Interviewer: How does a binder cover a greasy stretch of helix while also satisfying the charged and polar groups around it? That is the problem this site poses, on a DUF2007 domain-containing protein from Myroides. The binder is a nanobody.

The target sequence is: MSHKKLFAGSEIMVLAVRNLLEENNIPYIIRDDIESAIRVGYGTLDKAVHVLVEEENLDRAKALLEENDLRE

The starting nanobody is: EVQLVESGGGLVQPGGSLTLSCAASGFTFSNYHMAWYRQAPGKKRELVAGILTNGRTFYMDSVKGRFTISRDNAKNSVYLQMNSLRAEDTAVYYCAALFDTDPYYGGRNNYWGQGTLVTVSS

In silico complex, binder last:
Amino acid sequence: MSHKKLFAGSEIMVLAVRNLLEENNIPYIIRDDIESAIRVGYGTLDKAVHVLVEEENLDRAKALLEENDLRE
Amino acid sequence: EVQLVESGGGLVQPGGSLTLSCAASGFTFSNYHMAWYRQAPGKKRELVAGILTNGRTFYMDSVKGRFTISRDNAKNSVYLQMNSLRAEDTAVYYCAALFDTDPYYGGRNNYWGQGTLVTVSS
């Protein structure tokens, strides 16, 4: 069983995604990805925060994000 | 010139309520996500609640069920209804306008108000 990246974004967008997943009882993990932000060369770490879900929930979680206009 | 002006802060007893208001000018309000942040003395500023351009709201765990964010695009205003206030809610509250459609500069086009003090004390 592995966790897959669902969403990466700003603090406000990540909180919105977390709230949506919680409303729908989908477990998630939050990880900072400082290496990814540095590799892209952005002046901020705005997309350094990642939301991960178990692979079995990935398709359902993606559908929820799309239905609620939550995109990267 | 962009302005965000908060109001409604004050001294309130535990269990009490306050409504914070934020009046915005100088930008196309309906294109911005709006949020309330707070900063207690000696602590980092933290995101309290947000409302997206599509109307979706979200909250930090400690305020869910007690605080309600709303916006009125016709009045260029965002509000925070705070109920069941606790001592740990004491902080300076800041209104923020967040432009999240620029993946290279997220946060860089953010605008901030000067803050309004909320003190929860018996």
């Amino acid at each position: 069983m592995s966790h897959k990246k669902l969403f990466a974004g700003s603090e406000i967008m990540v909180l919105a995604v977390r709230n949506l997943l919680e409303e729908n009882n989908i477990p998630y993990i939050i990880r900072d990805d400082i290496e990814s932000a540095i590799r892209v060369g952005y002046g901020t770490l705005d997309k350094a925060v990642h939301v991960l879900v178990e692979e079995e929930n990935l398709d359902r979680a993606k559908a929820l994000l799309e239905e609620n206009d939550l995109r990267e | 010139e962009v302005q965000l002006v908060e109001s409604g802060g004050g001294l309130v007893q535990p269990g009490g309520s306050l409504t914070l208001s934020c009046a915005a000018s100088g930008f196309t309000f309906s294109n911005y996500h709006m949020a309330w942040y707070r900063q207690a003395p000696g602590k980092k500023r933290e995101l309290v609640a947000g409302i997206l351009t599509n109307g979706r709201t979200f909250y930090m765990d400690s305020v869910k069920g007690r605080f309600t964010i709303s916006r009125d695009n016709a009045k260029n205003s965002v509000y925070l209804q705070m109920n069941s206030l606790r001592a740990e809610d004491t902080a300076v509250y800041y209104c923020a306008a967040l432009f999240d459609t620029d993946p290279y500069y997220g946060g860089r086009n953010n605008y901030w108000g000067q803050g309004t003090l909320v003190t929860v004390s018996s």

Designer: Every structure and effect we discuss comes from computation, not measurement. Numbering runs sequentially along each chain, without an antibody scheme. The target offers nonpolar Ile12, Met13, Leu15 and Ala16, with Asn19, Glu22 and Glu23 further along. The nanobody meets them with framework residues and its CDR2 and CDR3 loops. Each step modifies the best design so far, called the template.

Interviewer: What does Leu52Val/Tyr104Val do to the nanobody?

Designer: It brings a large predicted loss. Leu52 in CDR2 rests against target Met13, while Tyr104 in CDR3 has no consistent partner. The variant cannot be placed reliably on the target. Valine may be too short to reach Met13, but the two substitutions' effects cannot be separated.

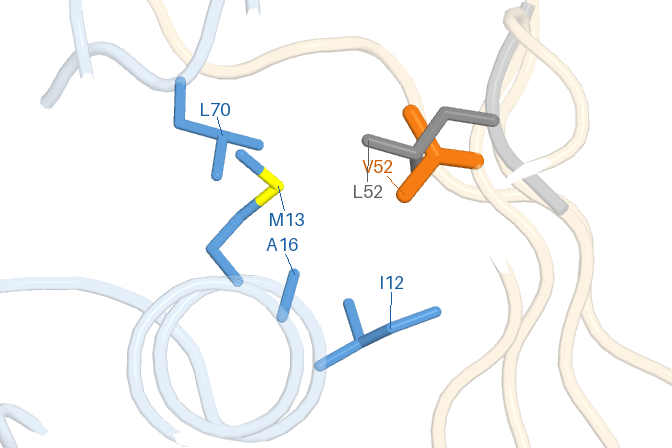
Leu52Val, with the old side chain gray, the new one orange, and target Ile12, Met13, Ala16 and Leu70 blue. Here and below, any dashes link polar atoms that lie close in one sampled model; the text counts only contacts that most of the models share.

Interviewer: And Asp102Ser, in CDR3?

Designer: That ranks better and becomes the template. Neither side chain holds a contact with the target, but the binder shifts, and its neighbouring Thr101 gains a backbone hydrogen bond to target Ser10 and packing against Ile12 and Met13. The benefit looks indirect, perhaps from shedding a negative charge near an acidic target.

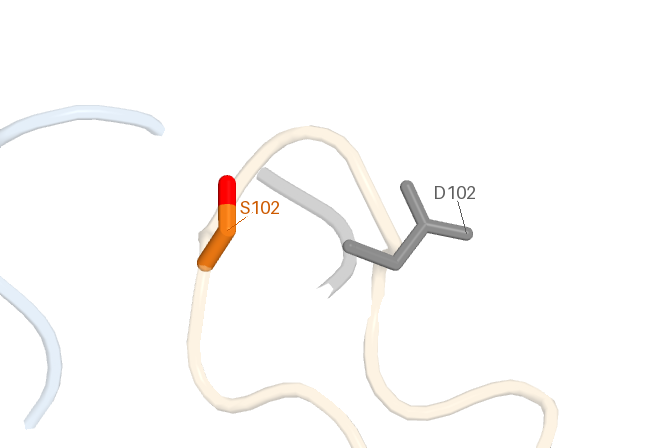
Asp102Ser, with the old binder superimposed on the new pose.

Interviewer: How does Phe58Glu fare in CDR2?

Designer: It ranks worse. The phenylalanine ring lies across target Ile12, Leu15, Ala16 and Asn19. With glutamate, the binder sits differently, and the new residue touches Ile12 and hydrogen-bonds to target Ser10. A carboxylate is probably a poor cover for this largely nonpolar patch.

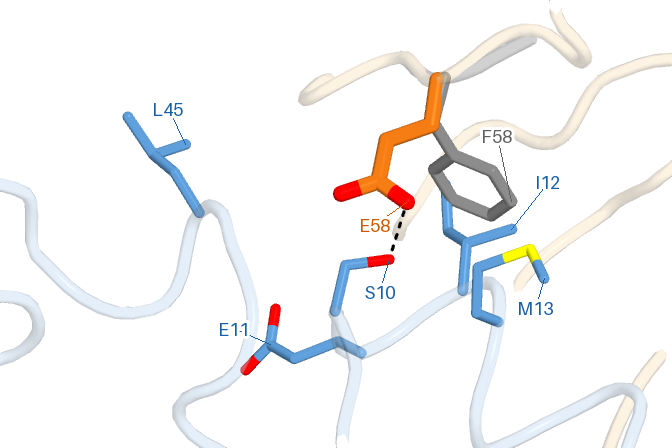
Phe58Glu near target Ser10, Glu11, Ile12, Met13 and Leu45, with the old binder superimposed on the new pose.

Interviewer: What about Ala35Glu/Tyr104Gln?

Designer: The predicted loss is large, and no dependable arrangement emerges. In the template, Ala35 of CDR1 grazes target Ile12, and Tyr104 grazes target Leu45. A bigger, charged residue beside Ile12 could be costly, though this step does not isolate it.

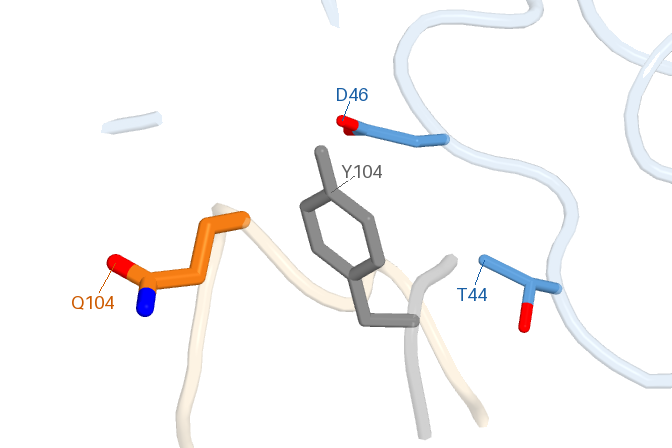
Tyr104Gln near target Thr44 and Asp46, with the variant superimposed on the earlier pose.

Interviewer: Where does Arg56Ser/Tyr104Glu land?

Designer: It ranks worse than the template. Arg56 in CDR2 forms a salt bridge with target Glu23, hydrogen-bonds to Asn68, and lies against Asn68 and Leu70. Short, neutral serine keeps none of this, and Glu104 finds no partner. The shifted binder gains a hydrogen bond from its Tyr37 to target Glu11 but loses the salt bridge from its Asp61 to target Arg18. Losing arginine is a plausible cause, although the added acid may contribute.

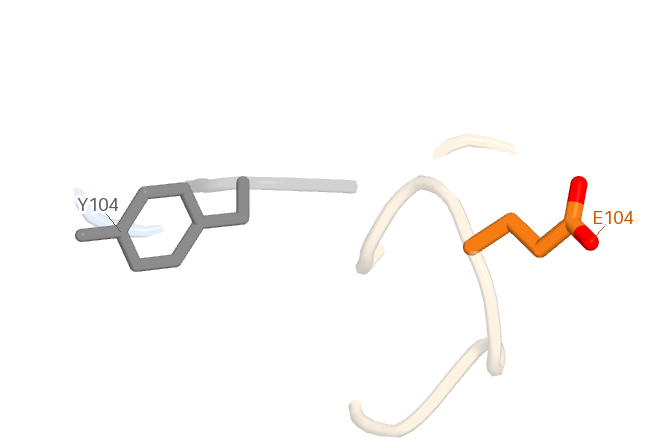
Tyr104Glu, with the old binder superimposed on the new pose.

Interviewer: What happens with Tyr104Leu alone?

Designer: The ranking is essentially unchanged, so the template stays. The light touch on target Leu45 disappears, and a shift removes the binder's Thr101 contacts with target Ser10, Ile12 and Met13. Apparently neither the tyrosine ring nor those contacts are indispensable.

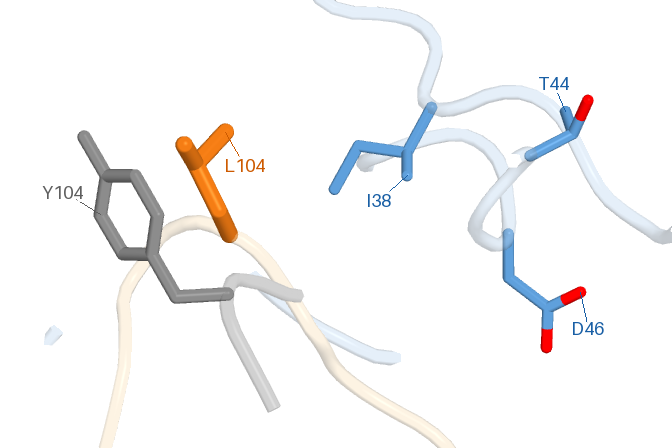
Tyr104Leu with target Ile38, Thr44 and Asp46.

Interviewer: And Tyr59Ser, in CDR2?

Designer: That gives a predicted loss. The hydrogen bond to target Asn19 survives, since it uses the binder's backbone. Binder His33 and Leu52 gain packing on target Ile12, while Asp61 loses its salt bridge and Thr101 lets go of target Ser10 and Ile12. The contact at position 59 itself does not explain the result.

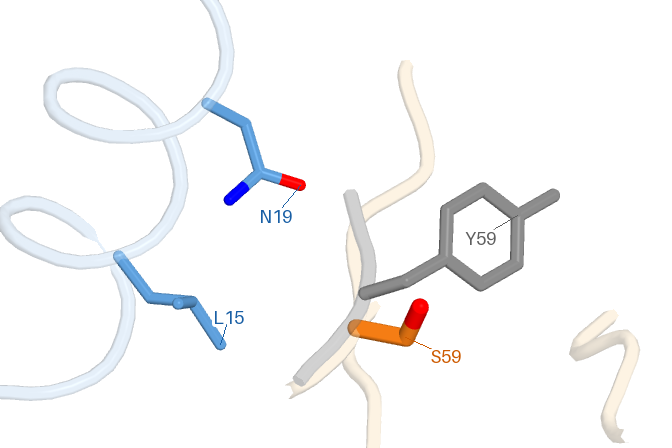
Tyr59Ser with target Leu15 and Asn19.

Interviewer: Suppose the step is Tyr59Ser/Thr101Tyr?

Designer: The pair ranks worse. In a shifted pose, Ser59 only brushes target Leu15 and Asn19, without the backbone hydrogen bond. Tyr101 keeps none of threonine's contacts, although binder Leu52 picks up target Ile12. Since Tyr59Ser is already unfavourable alone, the cost of Tyr101 is unclear.

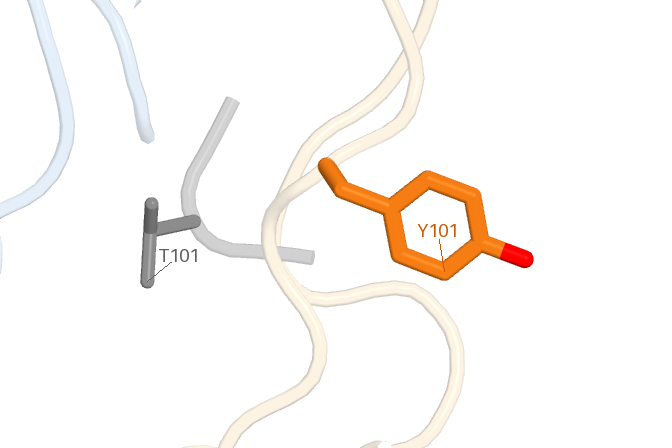
Thr101Tyr, with the old binder superimposed on the new pose.

Interviewer: What comes of Tyr105Gln?

Designer: It ranks about level and is not carried forward. Neither residue at this CDR3 position engages the target consistently, which fits the lack of effect.

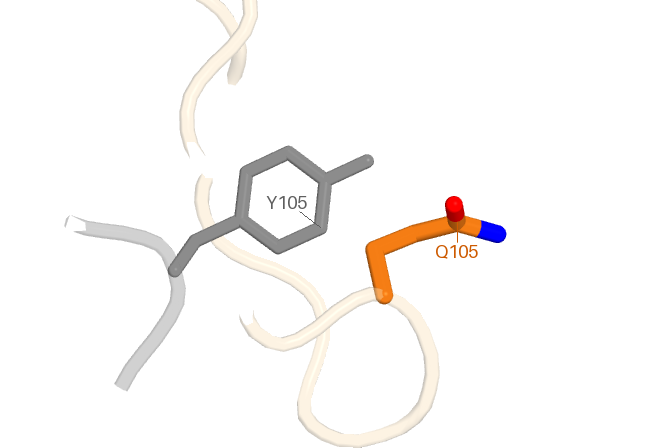
Tyr105Gln, with the old binder superimposed on the new pose.

Interviewer: How about Thr101Val/Tyr104Arg?

Designer: A predicted loss follows. Valine has roughly threonine's shape without the hydroxyl, yet the contacts with target Ser10, Ile12 and Met13 vanish, and Arg104 makes no lasting ones. As the binder moves, its Tyr37 gains a hydrogen bond to target Glu11 and its Asp61 parts from target Arg18. Either substitution could be responsible.

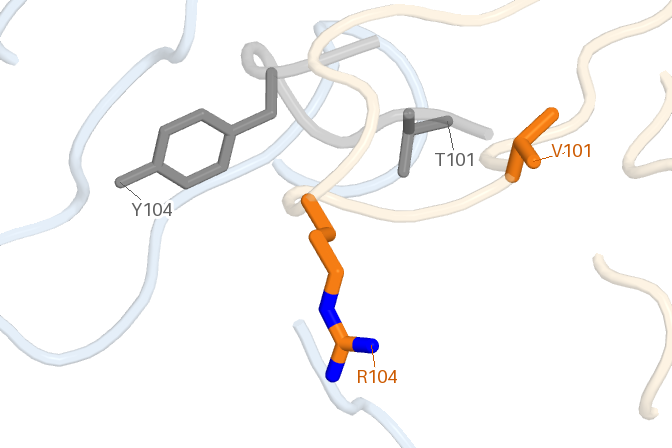
Thr101Val and Tyr104Arg, with the old binder superimposed on the new pose.

Interviewer: And Arg56Ser/Tyr104Pro?

Designer: This ranks worse, and its placement is too uncertain for reading contacts. Serine cannot supply arginine's salt bridge to target Glu23, and proline restricts the backbone of CDR3, so both may matter.

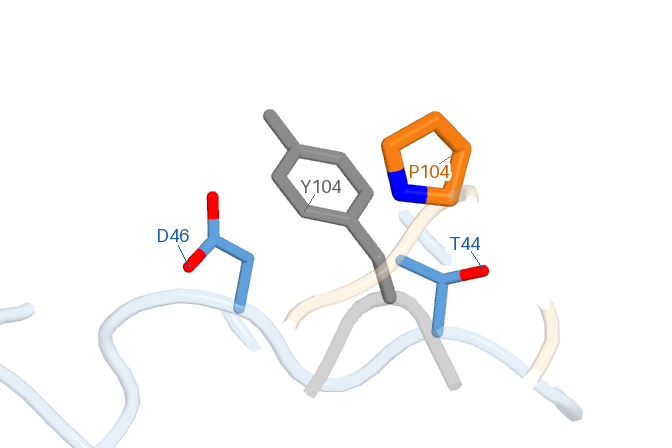
Tyr104Pro near target Thr44 and Asp46, with the variant superimposed on the earlier pose.

Interviewer: What does Phe58Trp do?

Designer: It ranks far worse, with no trustworthy pose. Tryptophan is still aromatic, but its double ring is larger. I infer that the space against target Ile12, Leu15, Ala16 and Asn19 cannot take that bulk.

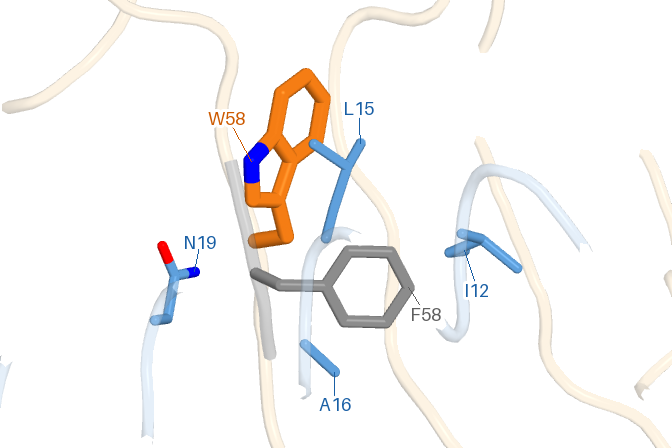
Phe58Trp with target Ile12, Leu15, Ala16 and Asn19.

Interviewer: How does Arg56Lys/Tyr59Asn compare?

Designer: It shows a predicted loss. Lysine keeps the positive charge and the hydrogen bond to target Asn68, but not the Glu23 salt bridge or Leu70 packing. Asn59 retains the backbone bond to target Asn19. Among other changes, framework Lys64 loses its salt bridge with target Glu22. Arginine's broad guanidinium group may bridge partners that lysine cannot, though Tyr59Asn confounds the comparison.

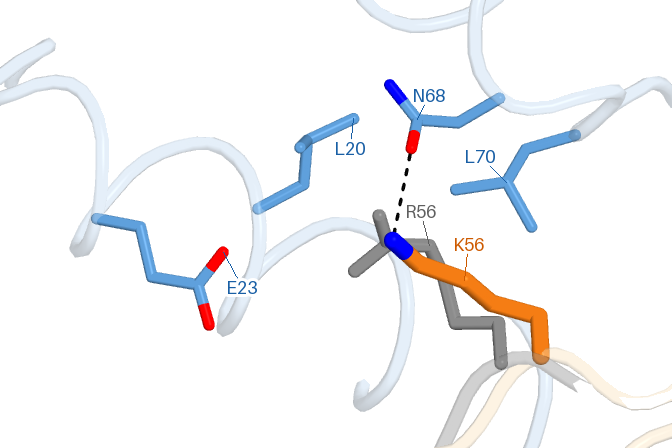
Arg56Lys with target Leu20, Glu23, Asn68 and Leu70.

Interviewer: What about Phe58Trp/Tyr104Ser?

Designer: The result is a large predicted loss, without a settled position on the target. That resembles Phe58Trp alone, so crowding at the helix could account for it, and serine at 104 offers no rescue.

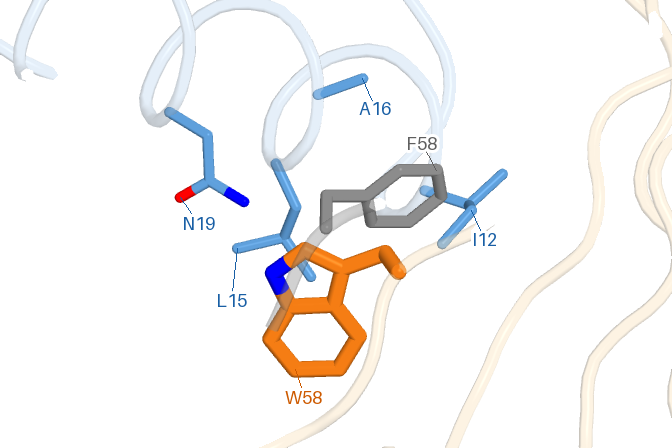
Phe58Trp in the paired substitution, with target Ile12, Leu15, Ala16 and Asn19.

Interviewer: And Leu52Val/Phe58Leu?

Designer: That ranks far worse and yields no reliable complex. In this template, Leu52 lightly touches target Met13, Ala16 and Leu70, beside the patch Phe58 covers. Shrinking both may remove too much packing. Both variants containing Leu52Val fare very poorly, which casts suspicion on it without isolating it.

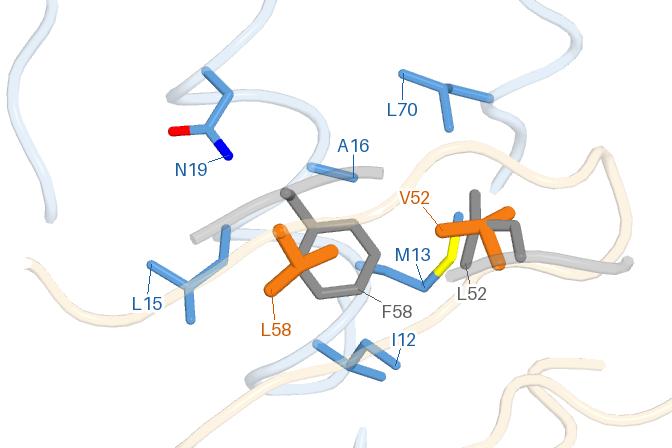
Leu52Val and Phe58Leu with target Ile12, Met13, Leu15, Ala16, Asn19 and Leu70.

Interviewer: What happens with Tyr59Arg/Pro103Arg?

Designer: It gives a predicted gain, and both substitutions join Ser102 in the template. Arg59 keeps the backbone hydrogen bond to target Asn19 and adds further hydrogen bonding to it. In CDR3, Pro103 rests on target Asp46, whereas Arg103 forms a salt bridge with target Asp69. The binder shifts, bringing its His33 onto target Met13 while giving up the Asp61 salt bridge and Thr101's hold on target Ser10 and Ile12. Long, positive side chains plausibly suit these polar and acidic surroundings, but the credit belongs to the pair.

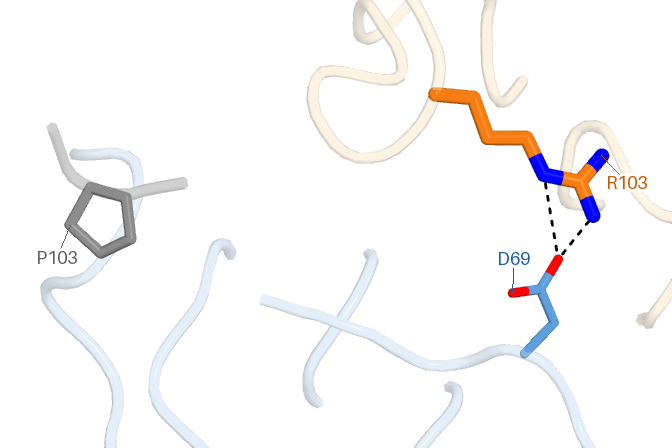
Pro103Arg near target Asp69, with the old binder superimposed on the new pose.

Interviewer: On that template, what does Phe58Asp do?

Designer: The predicted loss is large, and the binder has no well-defined pose. Aspartate replaces the ring covering target Ile12, Leu15, Ala16 and Asn19 with a short, charged group. As with glutamate, stripping water from a carboxylate against nonpolar residues is probably costly.

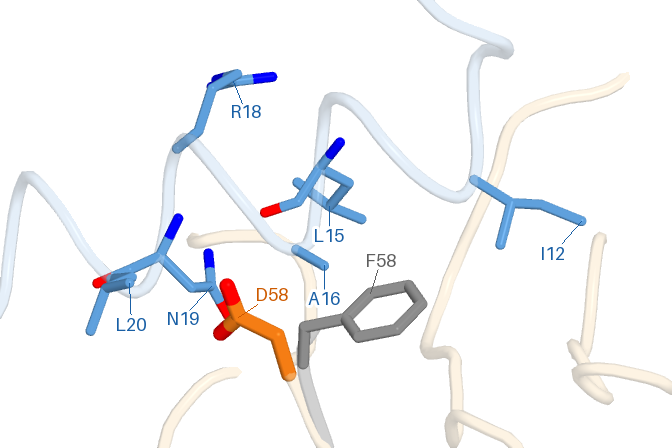
Phe58Asp near target Ile12, Leu15, Ala16, Arg18, Asn19 and Leu20, with the variant superimposed on the earlier pose.

Interviewer: And Phe58Val?

Designer: It ranks better and becomes the template. Valine covers only target Leu15 and Ala16, but binder His33 and Leu52 now close onto target Ile12. Arg59 loses its added hydrogen bond to Asn19. A compact nonpolar residue may let its neighbours settle against the helix. The earlier leucine came with Leu52Val on another template, so it is no clean test of size.

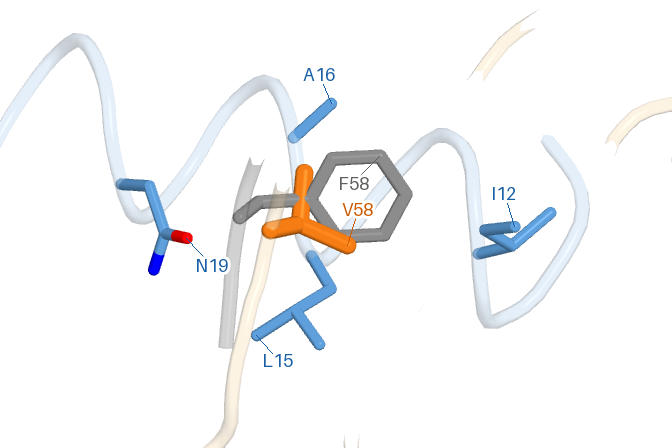
Phe58Val with target Ile12, Leu15, Ala16 and Asn19.

Interviewer: How does Ala35Gln/Arg103Gln fare?

Designer: It ranks far worse. Gln35 presses on target Ile12, which alanine only skims, and Gln103 loses the salt bridge to target Asp69. Binder Asn110 and Trp112 gain packing on target Leu45, but CDR2 loosens: Asn54 loses its hydrogen bond to target Asp69, Arg56 its packing on target Leu70, and Arg59 its backbone bond to target Asn19. Added bulk at 35, lost charge at 103, or both could be responsible.

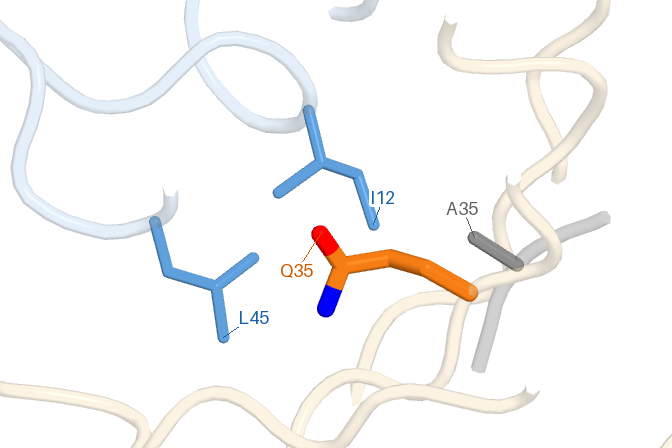
Ala35Gln with target Ile12 and Leu45.

Interviewer: Which design ranks best overall?

Designer: The one carrying Phe58Val/Tyr59Arg/Asp102Ser/Pro103Arg. It ranks far better than the start, and its interface is predicted with confidence, although whether it really binds is unknown.

Its sequence is: EVQLVESGGGLVQPGGSLTLSCAASGFTFSNYHMAWYRQAPGKKRELVAGILTNGRTVRMDSVKGRFTISRDNAKNSVYLQMNSLRAEDTAVYYCAALFDTSRYYGGRNNYWGQGTLVTVSS

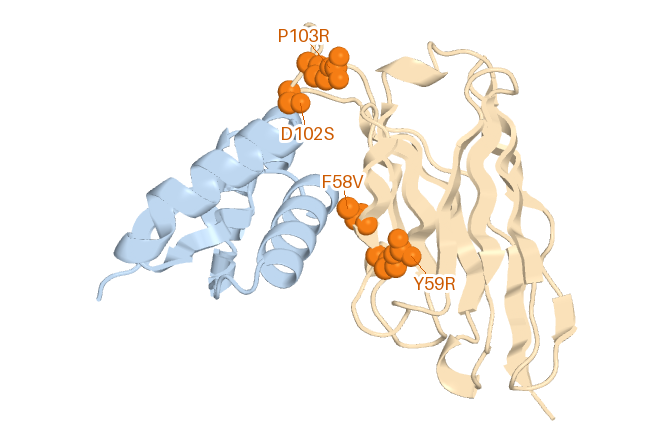
The whole final complex, with the target pale blue, the binder pale orange, and side chains that differ from the start as orange spheres.

Interviewer: So what does this target want from a binder?

Designer: The predictions favour a closely fitted, mostly nonpolar centre. Binder His33, Leu47, Leu52, Val58 and Leu98 together cover target Ile12, Met13, Leu15 and Ala16. Position 58 gives the clearest evidence: compact valine is preferred to phenylalanine in the later template, while tryptophan and the acids bring predicted losses.

Around that centre, they favour positive side chains that reach target acids: Arg56 to Glu23, Lys64 to Glu22 and Arg103 to Asp69. Hydrogen bonds complete the rim, including binder Tyr37 to target Glu11, the Arg59 backbone to target Asn19, and Thr101 to target Asp46. At 102, neutral serine is preferred to aspartate, and it ends up against target Arg71.

The predictions argue against serine at 59 and, with the caution that paired substitutions require, against enlarging Ala35, shortening Leu52 or replacing Arg56. The single substitutions at 104 and 105 make little difference, so the priority is nonpolar fit over the helix, with complementary charges around it.